Mutating a minibinder against an Actinomycetes PIN domain protein

The target was a PIN domain protein from Actinomycetes.

Target sequence: MTQLPLFDTSALLAFIYEEPGADHVEQHLSDGGMISAVNWSELGQKILHQNLGWANISQQLKAVGLIVQPVTEEDAEVAALLWEAGDGLSIADRLCLSMGQRLGVPIITADKAWAKFPGVTVIR

Starting binder sequence: NPFPEEFLEFLKENEDFIEEQIDYLRKNDPHAERIFRSLLKSGMEVYEKIKKAEEGSEKYERLVIEMRLAAIAIVILMRRFQEIKAELAKQ

Co-folded model of the target and the binder:
């Protein structure tokens, strides 16, 4: 049984726009994966802002096995503990990191700033 | 535009396998059948819109992104269906 990774928004955007690392994301998606509900909302907002078809794109991602995961109280508490002034991590970033820690799964991101966190793969 | 023609060619080349999988899924996993048919329908709808869009326009470029994603999803599911078929043949 393959352990499903947790994607952040940047990884899925890299896949959608065929940015460097898109093939790496596609390889993971071919076996399925997870995304936090907060990152899912952020993805949807960015896709809608670009006038892309969110209904189709979300259906396509779910059809290949992307599972939207609810954010928990524990995720929120750990995300609060992760906060540091000036590190540039949004609340969505910290919730993704918290969820990956709680679920014990690898995190896939396109954001190089995340390389310092254990269990994170940066795709470019 | 070679990409839209490649999509249609892919579907034509795999038509018998696609029909076989739809028939199988209809009997054995109706939820998966609806998903797969919806992807095929969505892909064809984007293809028809691309044919009507002015090449190089912003609308055309957005449709190409959507078409590529639809094609990738279809290929992933087709690959999974082929893997299942190969596994069943070993039994």
């Amino acid at each position: 049984m393959t352990q499903l990774p947790l994607f952040d928004t940047s990884a899925l955007l890299a896949f959608i726009y065929e940015e460097p690392g898109a093939d790496h994301v596609e390889q993971h998606l071919s076996d399925g994966g997870m995304i936090s509900a907060v990152n899912w909302s952020e993805l949807g907002q960015k896709i809608l802002h670009q006038n892309l078809g969110w209904a189709n794109i979300s259906q396509q991602l779910k059809a290949v096995g992307l599972i939207v995961q609810p954010v928990t109280e524990e995720d929120a508490e750990v995300a609060a503990l992760l906060w540091e002034a000036g590190d540039g991590l949004s609340i969505a970033d910290r919730l993704c990191l918290s969820m990956g820690q709680r679920l014990g799964v690898p995190i896939i991101t396109a954001d190089k700033a995340w390389a310092k966190f254990p269990g994170v793969t940066v795709i470019r | 535009n070679p990409f839209p023609e490649e999509f249609l060619e892919f579907l034509k080349e795999n038509e018998d396998f696609i029909e076989e999988q739809i028939d199988y899924l209809r009997k054995n996993d109706p939820h998966a059948e609806r998903i797969f048919r919806s992807l095929l329908k969505s892909g064809m709808e984007v293809y028809e819109k691309i044919k009507k869009a002015e090449e190089g326009s912003e609308k055309y470029e957005r449709l190409v992104i959507e078409m590529r994603l639809a094609a990738i999803a279809i290929v992933i599911l087709m690959r999974r269906f082929q893997e299942i078929k190969a596994e069943l043949a070993k039994q």

All structures and binding effects described here were predicted by computation, and none was measured in a laboratory.

The first trial made the mutation N1->S at the binder's amino terminus, where the asparagine had no lasting contact with the target. Predicted binding was essentially unchanged, and the starting design remained the running best. The serine also stayed clear of the target.

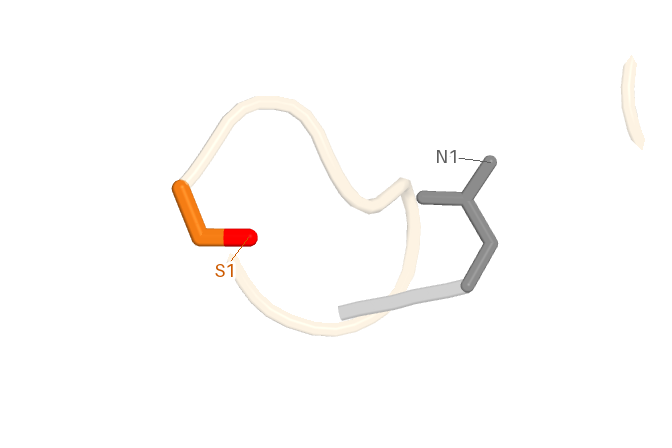
N1->S, with the old side chain gray and the new one orange; target residues, blue in other close-ups, are too distant to appear. Dashes in these pictures mark polar contacts in a single prediction; the description keeps to bonds found in a majority of the models.

The second trial combined S42->E in helix 2 with E66->N in helix 3. S42 had grazed target N56 and Q60, while E66 had hydrogen-bonded to the backbone of target G53. The pair was expected neither to help nor to hurt, and was dropped. E42 lay against target N56 and hydrogen-bonded to Q60, and N66 bonded to the backbone of target L52, but binder A73 lost contact with target Q60. The gains and losses may have balanced.

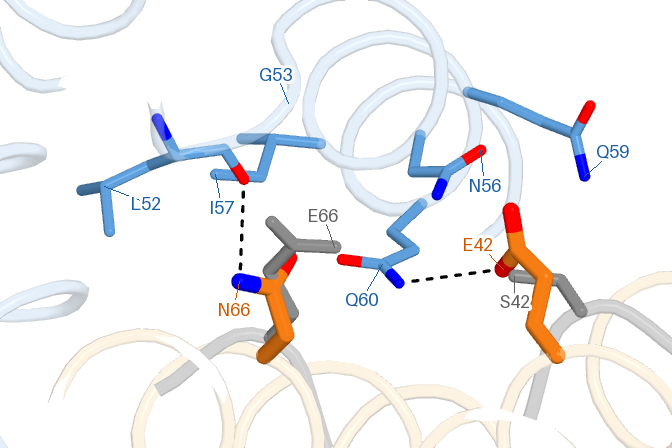
S42->E and E66->N, with target L52, G53, N56 and Q60.

The third trial, E66->L, replaced the glutamate that bonded to target G53 with a hydrophobic residue. The variant was a comparable predicted binder and was not kept. Leucine rested against target N56 and I57, and its backbone hydrogen-bonded to target Q60. Along with small shifts elsewhere, this packing apparently made up for the lost bond.

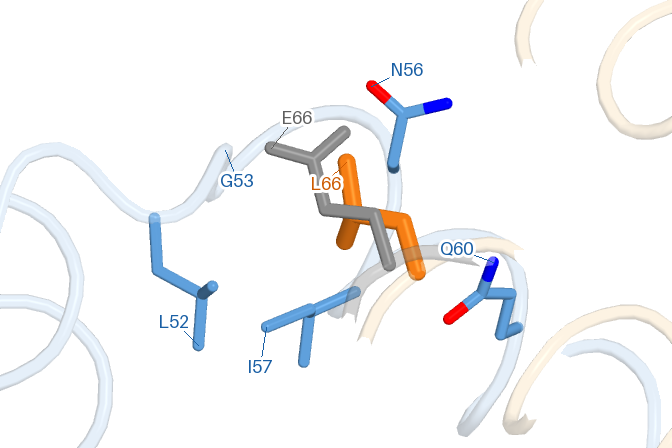
E66->L, with target G53, N56, I57 and Q60.

The fourth trial paired R62->E with L69->E in helix 3. R62 had leaned on target N51 and L52, and L69 on target F15, I16 and I57. The result was a far poorer predicted binder, which could not be placed reliably on the target. Burying a carboxylate among hydrophobic side chains is costly, making position 69 a plausible cause, but the two mutations were not separated.

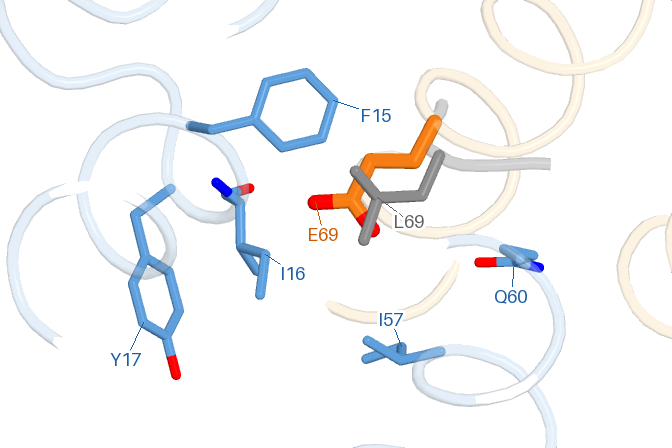
L69->E, laid onto the earlier design's pose, with target F15, I16 and I57.

The fifth trial made I65->K and R68->E in the same helix. I65 had sat against target Y17 and L52. R68 had formed a salt bridge with target E18 and hydrogen bonds to the target backbone at F15 and I16. Together the mutations were expected to hurt greatly, and no dependable model of the complex emerged. Lysine may have suited the nonpolar patch badly, glutamate may have repelled target E18, or both.

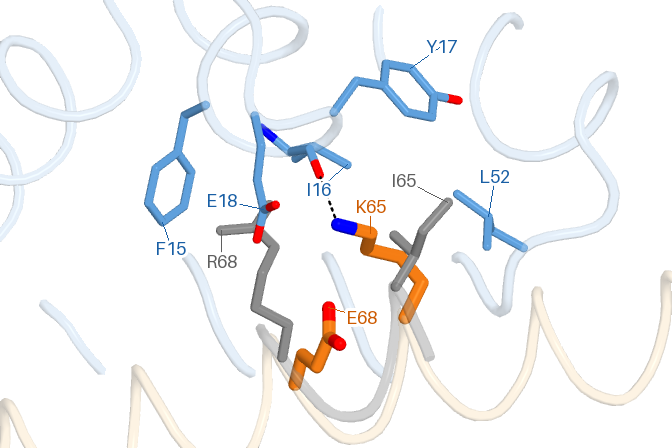
I65->K and R68->E, with target F15, I16, Y17, E18 and L52.

In the sixth trial, E66->A shortened the side chain that reached the backbone of target G53. This gave a much poorer predicted binder, with no trustworthy placement from which to read contacts. Since glutamate, leucine and asparagine (alongside S42->E) had all been tolerated, the position probably needed enough length to reach the target more than it needed a charge.

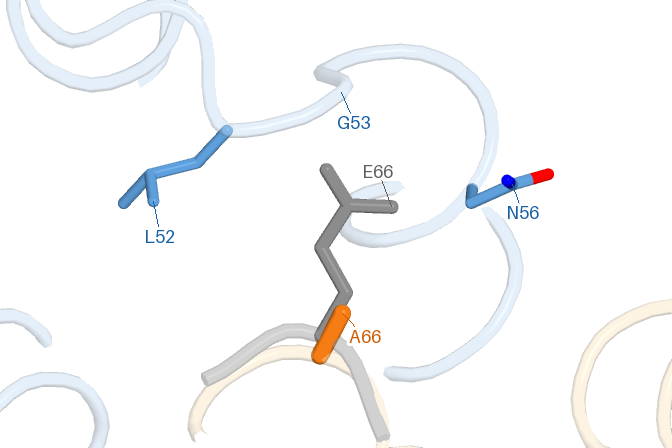
E66->A, with target L52, G53 and N56.

The seventh trial, R62->P, removed the arginine lying against target N51 and L52. Little change in binding was predicted, so the starting design stayed the running best. Proline only brushed target Q50, N51 and L52, while binder N1 gained a hydrogen bond to target E18. The arginine's contacts therefore seemed dispensable.

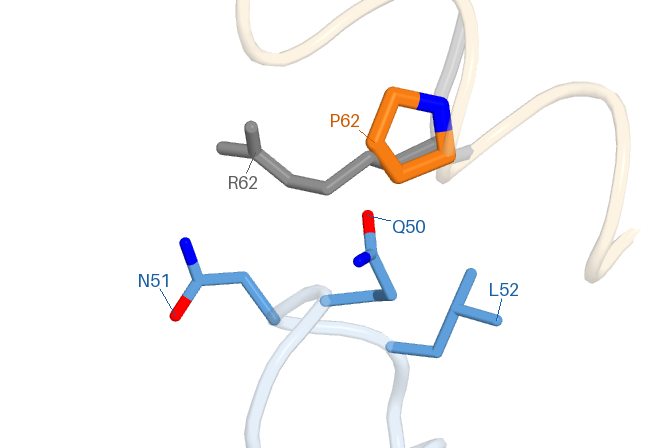
R62->P, with target Q50, N51 and L52.

The eighth trial made V46->L in helix 2, where valine had no persistent target contact. The mutation was expected to help, and the variant became the running best. Leucine itself only skimmed target N56 and Q60, but contacts along helix 3 shifted. Binder E66 gained a hydrogen bond to target N56 and, through its backbone, to Q60, and binder L69 exchanged target I16 for Q60. Binder R68 lost its bond to target F15, and binder A73 its packing against target Q60. The larger side chain may have acted indirectly, adjusting how the neighboring helix sat on the target.

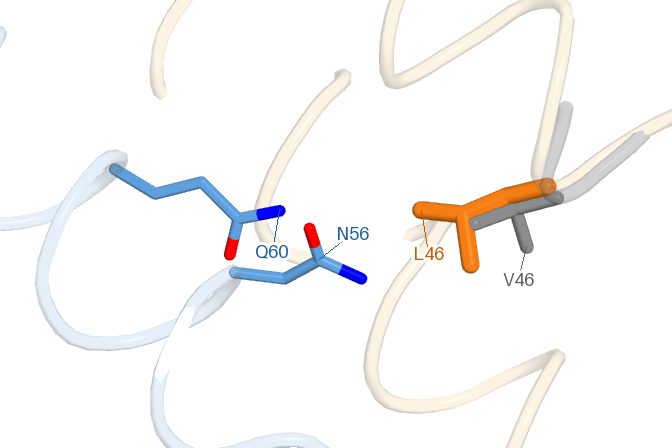
V46->L, with target N56 and Q60.

The ninth trial introduced L39->N into this design, at a helix 2 residue that had nestled against target Q60 and A63. It was expected to hurt severely and was discarded. Asparagine made only glancing contact with target Q59, Q60 and A63, suggesting that a smaller, polar side chain could not replace leucine's nonpolar surface.

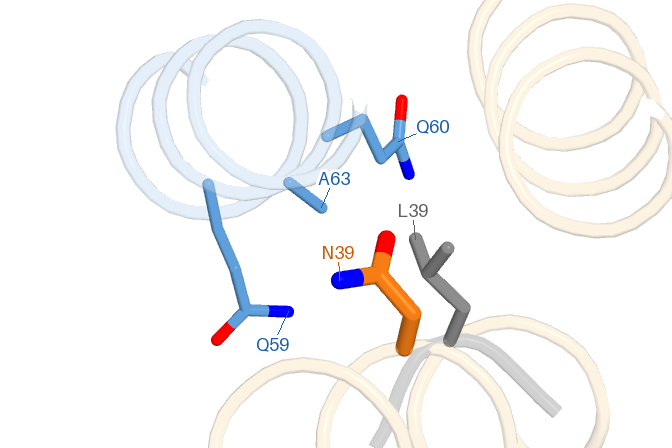
L39->N, with target Q59, Q60 and A63.

The tenth trial, R79->K, altered a helix 3 residue that formed a salt bridge with target E26. Predicted binding held about level, and the arginine was retained. Lysine made no stable target contact, so the bridge probably contributed little, as is common for ion pairs exposed to water.

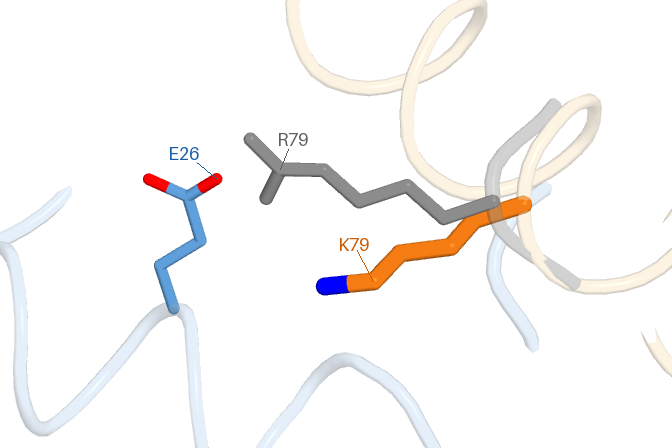
R79->K, with target E26.

The eleventh trial combined N1->S with Y60->W in the binder's helix 3. Neither original residue had been in sustained contact with the target. The variant was a better predicted binder and became the running best, carrying both mutations along with L46. Neither new residue engaged the target, so the contacts did not explain the gain. The earlier neutral result for N1->S hinted at the tryptophan, but that result came from a different background, and Y60->W was not tested alone.

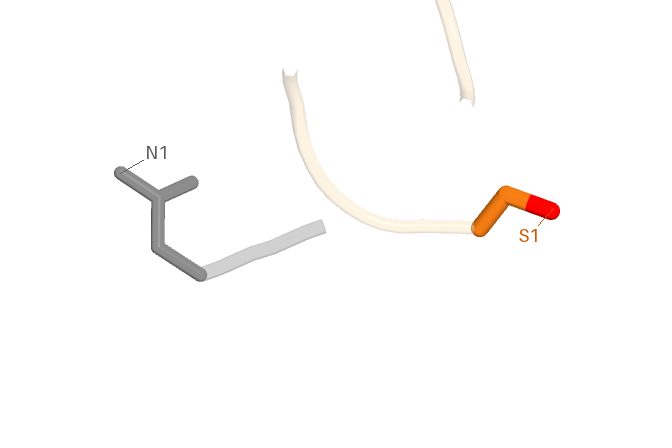
N1->S, with the old binder laid onto the new pose and no target residue near enough to draw.

The twelfth trial made Q21->H in helix 1, where glutamine had no regular contact with the target. The expected effect was negligible, and the mutation was not adopted. Histidine likewise stayed off the interface, which probably explained the tolerance, although binder E66 picked up a contact with target I57.

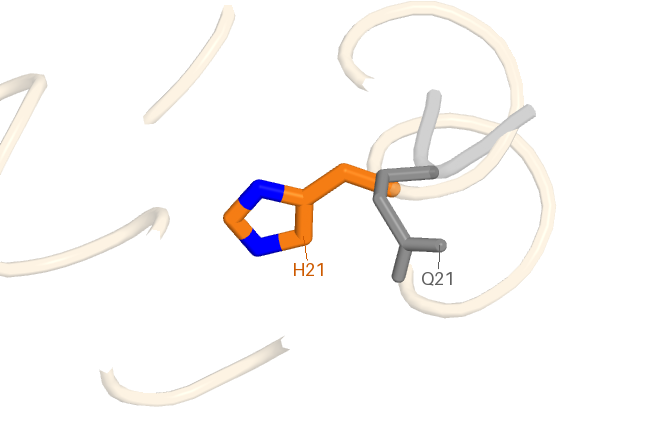
Q21->H, with no target residue near enough to draw.

The thirteenth trial joined A70->D with R80->F in helix 3. A70 had rested on target Q60. R80 had hydrogen-bonded to the target backbone at L29, S30 and V64, and lain against target D31 and V64. A far poorer predicted binder resulted. D70 hydrogen-bonded to target Q60 and binder I76 gained contact with target S30, but F80 had no steady partner. Phenylalanine's side chain cannot donate hydrogen bonds to backbone carbonyls, which offered a likely reason, though a charge in place of the small alanine could also have been costly.

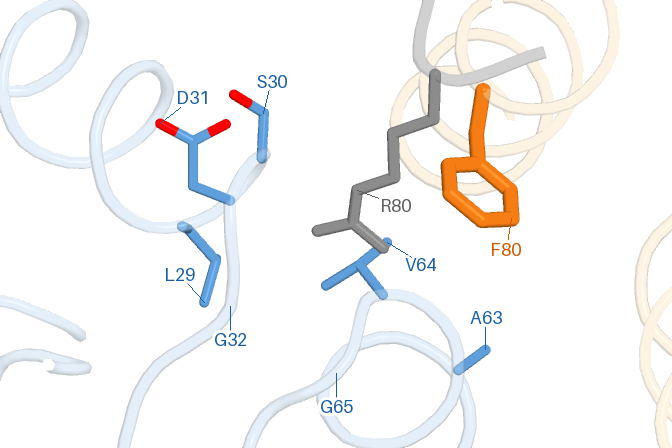
R80->F, with target L29, S30, D31 and V64.

The fourteenth trial, L46->V, restored the original valine where leucine lightly touched target N56 and Q60. The reversal was expected to hurt greatly, so leucine stayed. Valine grazed only target N56. Binder E66 lost its bonds to target N56 and Q60, binder L69 moved from target Q60 back to I16, and binder I76 met target S30. This undid much of the eighth trial's rearrangement, supporting the inference that L46 worked through helix 3.

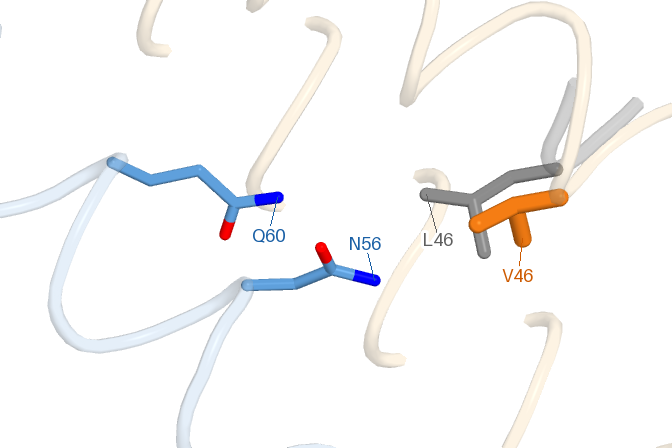
L46->V, with target N56 and Q60.

The fifteenth trial made L69->R, where leucine fitted against target F15, I57 and Q60. The variant was a poorer predicted binder and was set aside. Arginine contacted target I16, E18 and I57, hydrogen-bonded to the backbone of target F15 and formed a salt bridge with E18. These polar interactions apparently did not repay the cost of bringing a charge into a largely hydrophobic site.

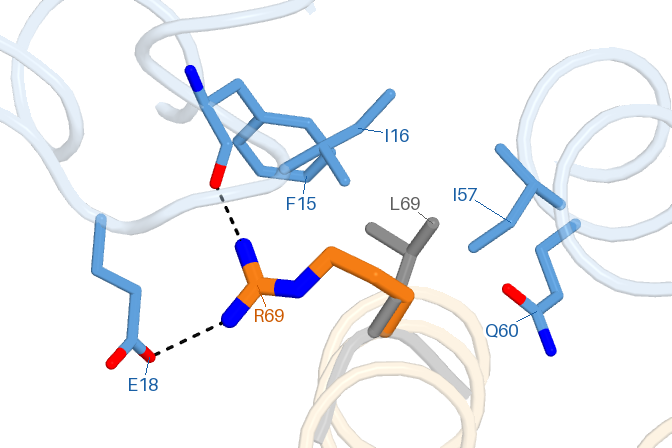
L69->R, with target F15, I16, E18, I57 and Q60.

The sixteenth trial, A73->E, changed a helix 3 alanine in faint contact with target Q60 and V64. It was expected to hurt badly, and the binder's position on the target became uncertain. There may have been too little room for glutamate, or too little water to solvate its charge.

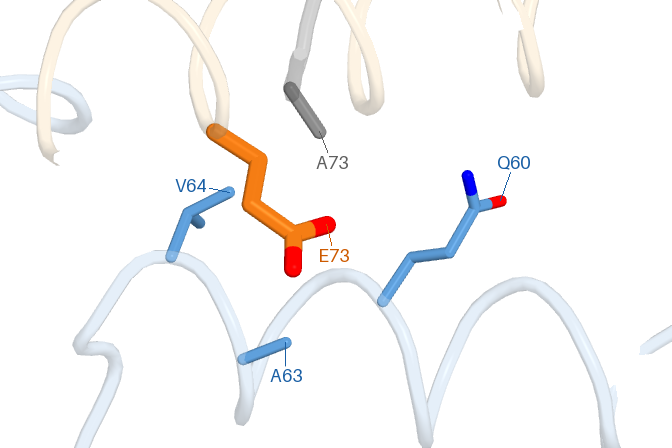
A73->E, with target Q60, A63 and V64.

The best design overall came from the eleventh trial and carried N1->S, V46->L and Y60->W. It was a far better predicted binder than the starting design, and its interface was modelled with confidence.

Final binder sequence: SPFPEEFLEFLKENEDFIEEQIDYLRKNDPHAERIFRSLLKSGMELYEKIKKAEEGSEKWERLVIEMRLAAIAIVILMRRFQEIKAELAKQ

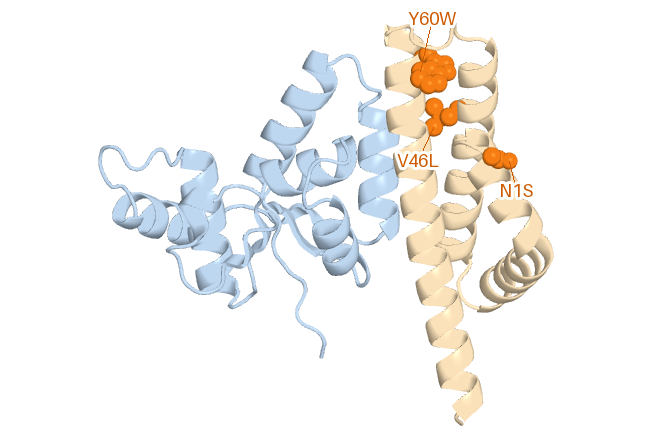
The final complex, with the target pale blue, the binder pale orange and the side chains that differ from the start as orange spheres.

Against this target, the predictions favored a hydrophobic face built from binder helices 2 and 3. I35 and L39 covered target A63, with L39 also reaching Q60. Binder I65 met target Y17 and L52, binder L69 and I72 shared target F15, and binder I76 met target V64. Leucine was preferred to the alternatives tried at binder positions 39, 46 and 69, while I35, I72 and I76 went untested. Position 66 appeared to need a side chain longer than alanine, whether polar or not, and position 73 a small one.

Around this face, the predictions favored keeping binder R68 beside target E18, binder R80 against the target backbone and binder A70 against target Q60, although these, like I65, were changed only in pairs. S1 and W60 were favored together for reasons the contacts did not reveal, and R62 and R79 tolerated the single replacements tried. The changes to avoid were a charge at binder position 69, glutamate at 73, and smaller side chains such as asparagine at 39, valine at 46 or alanine at 66.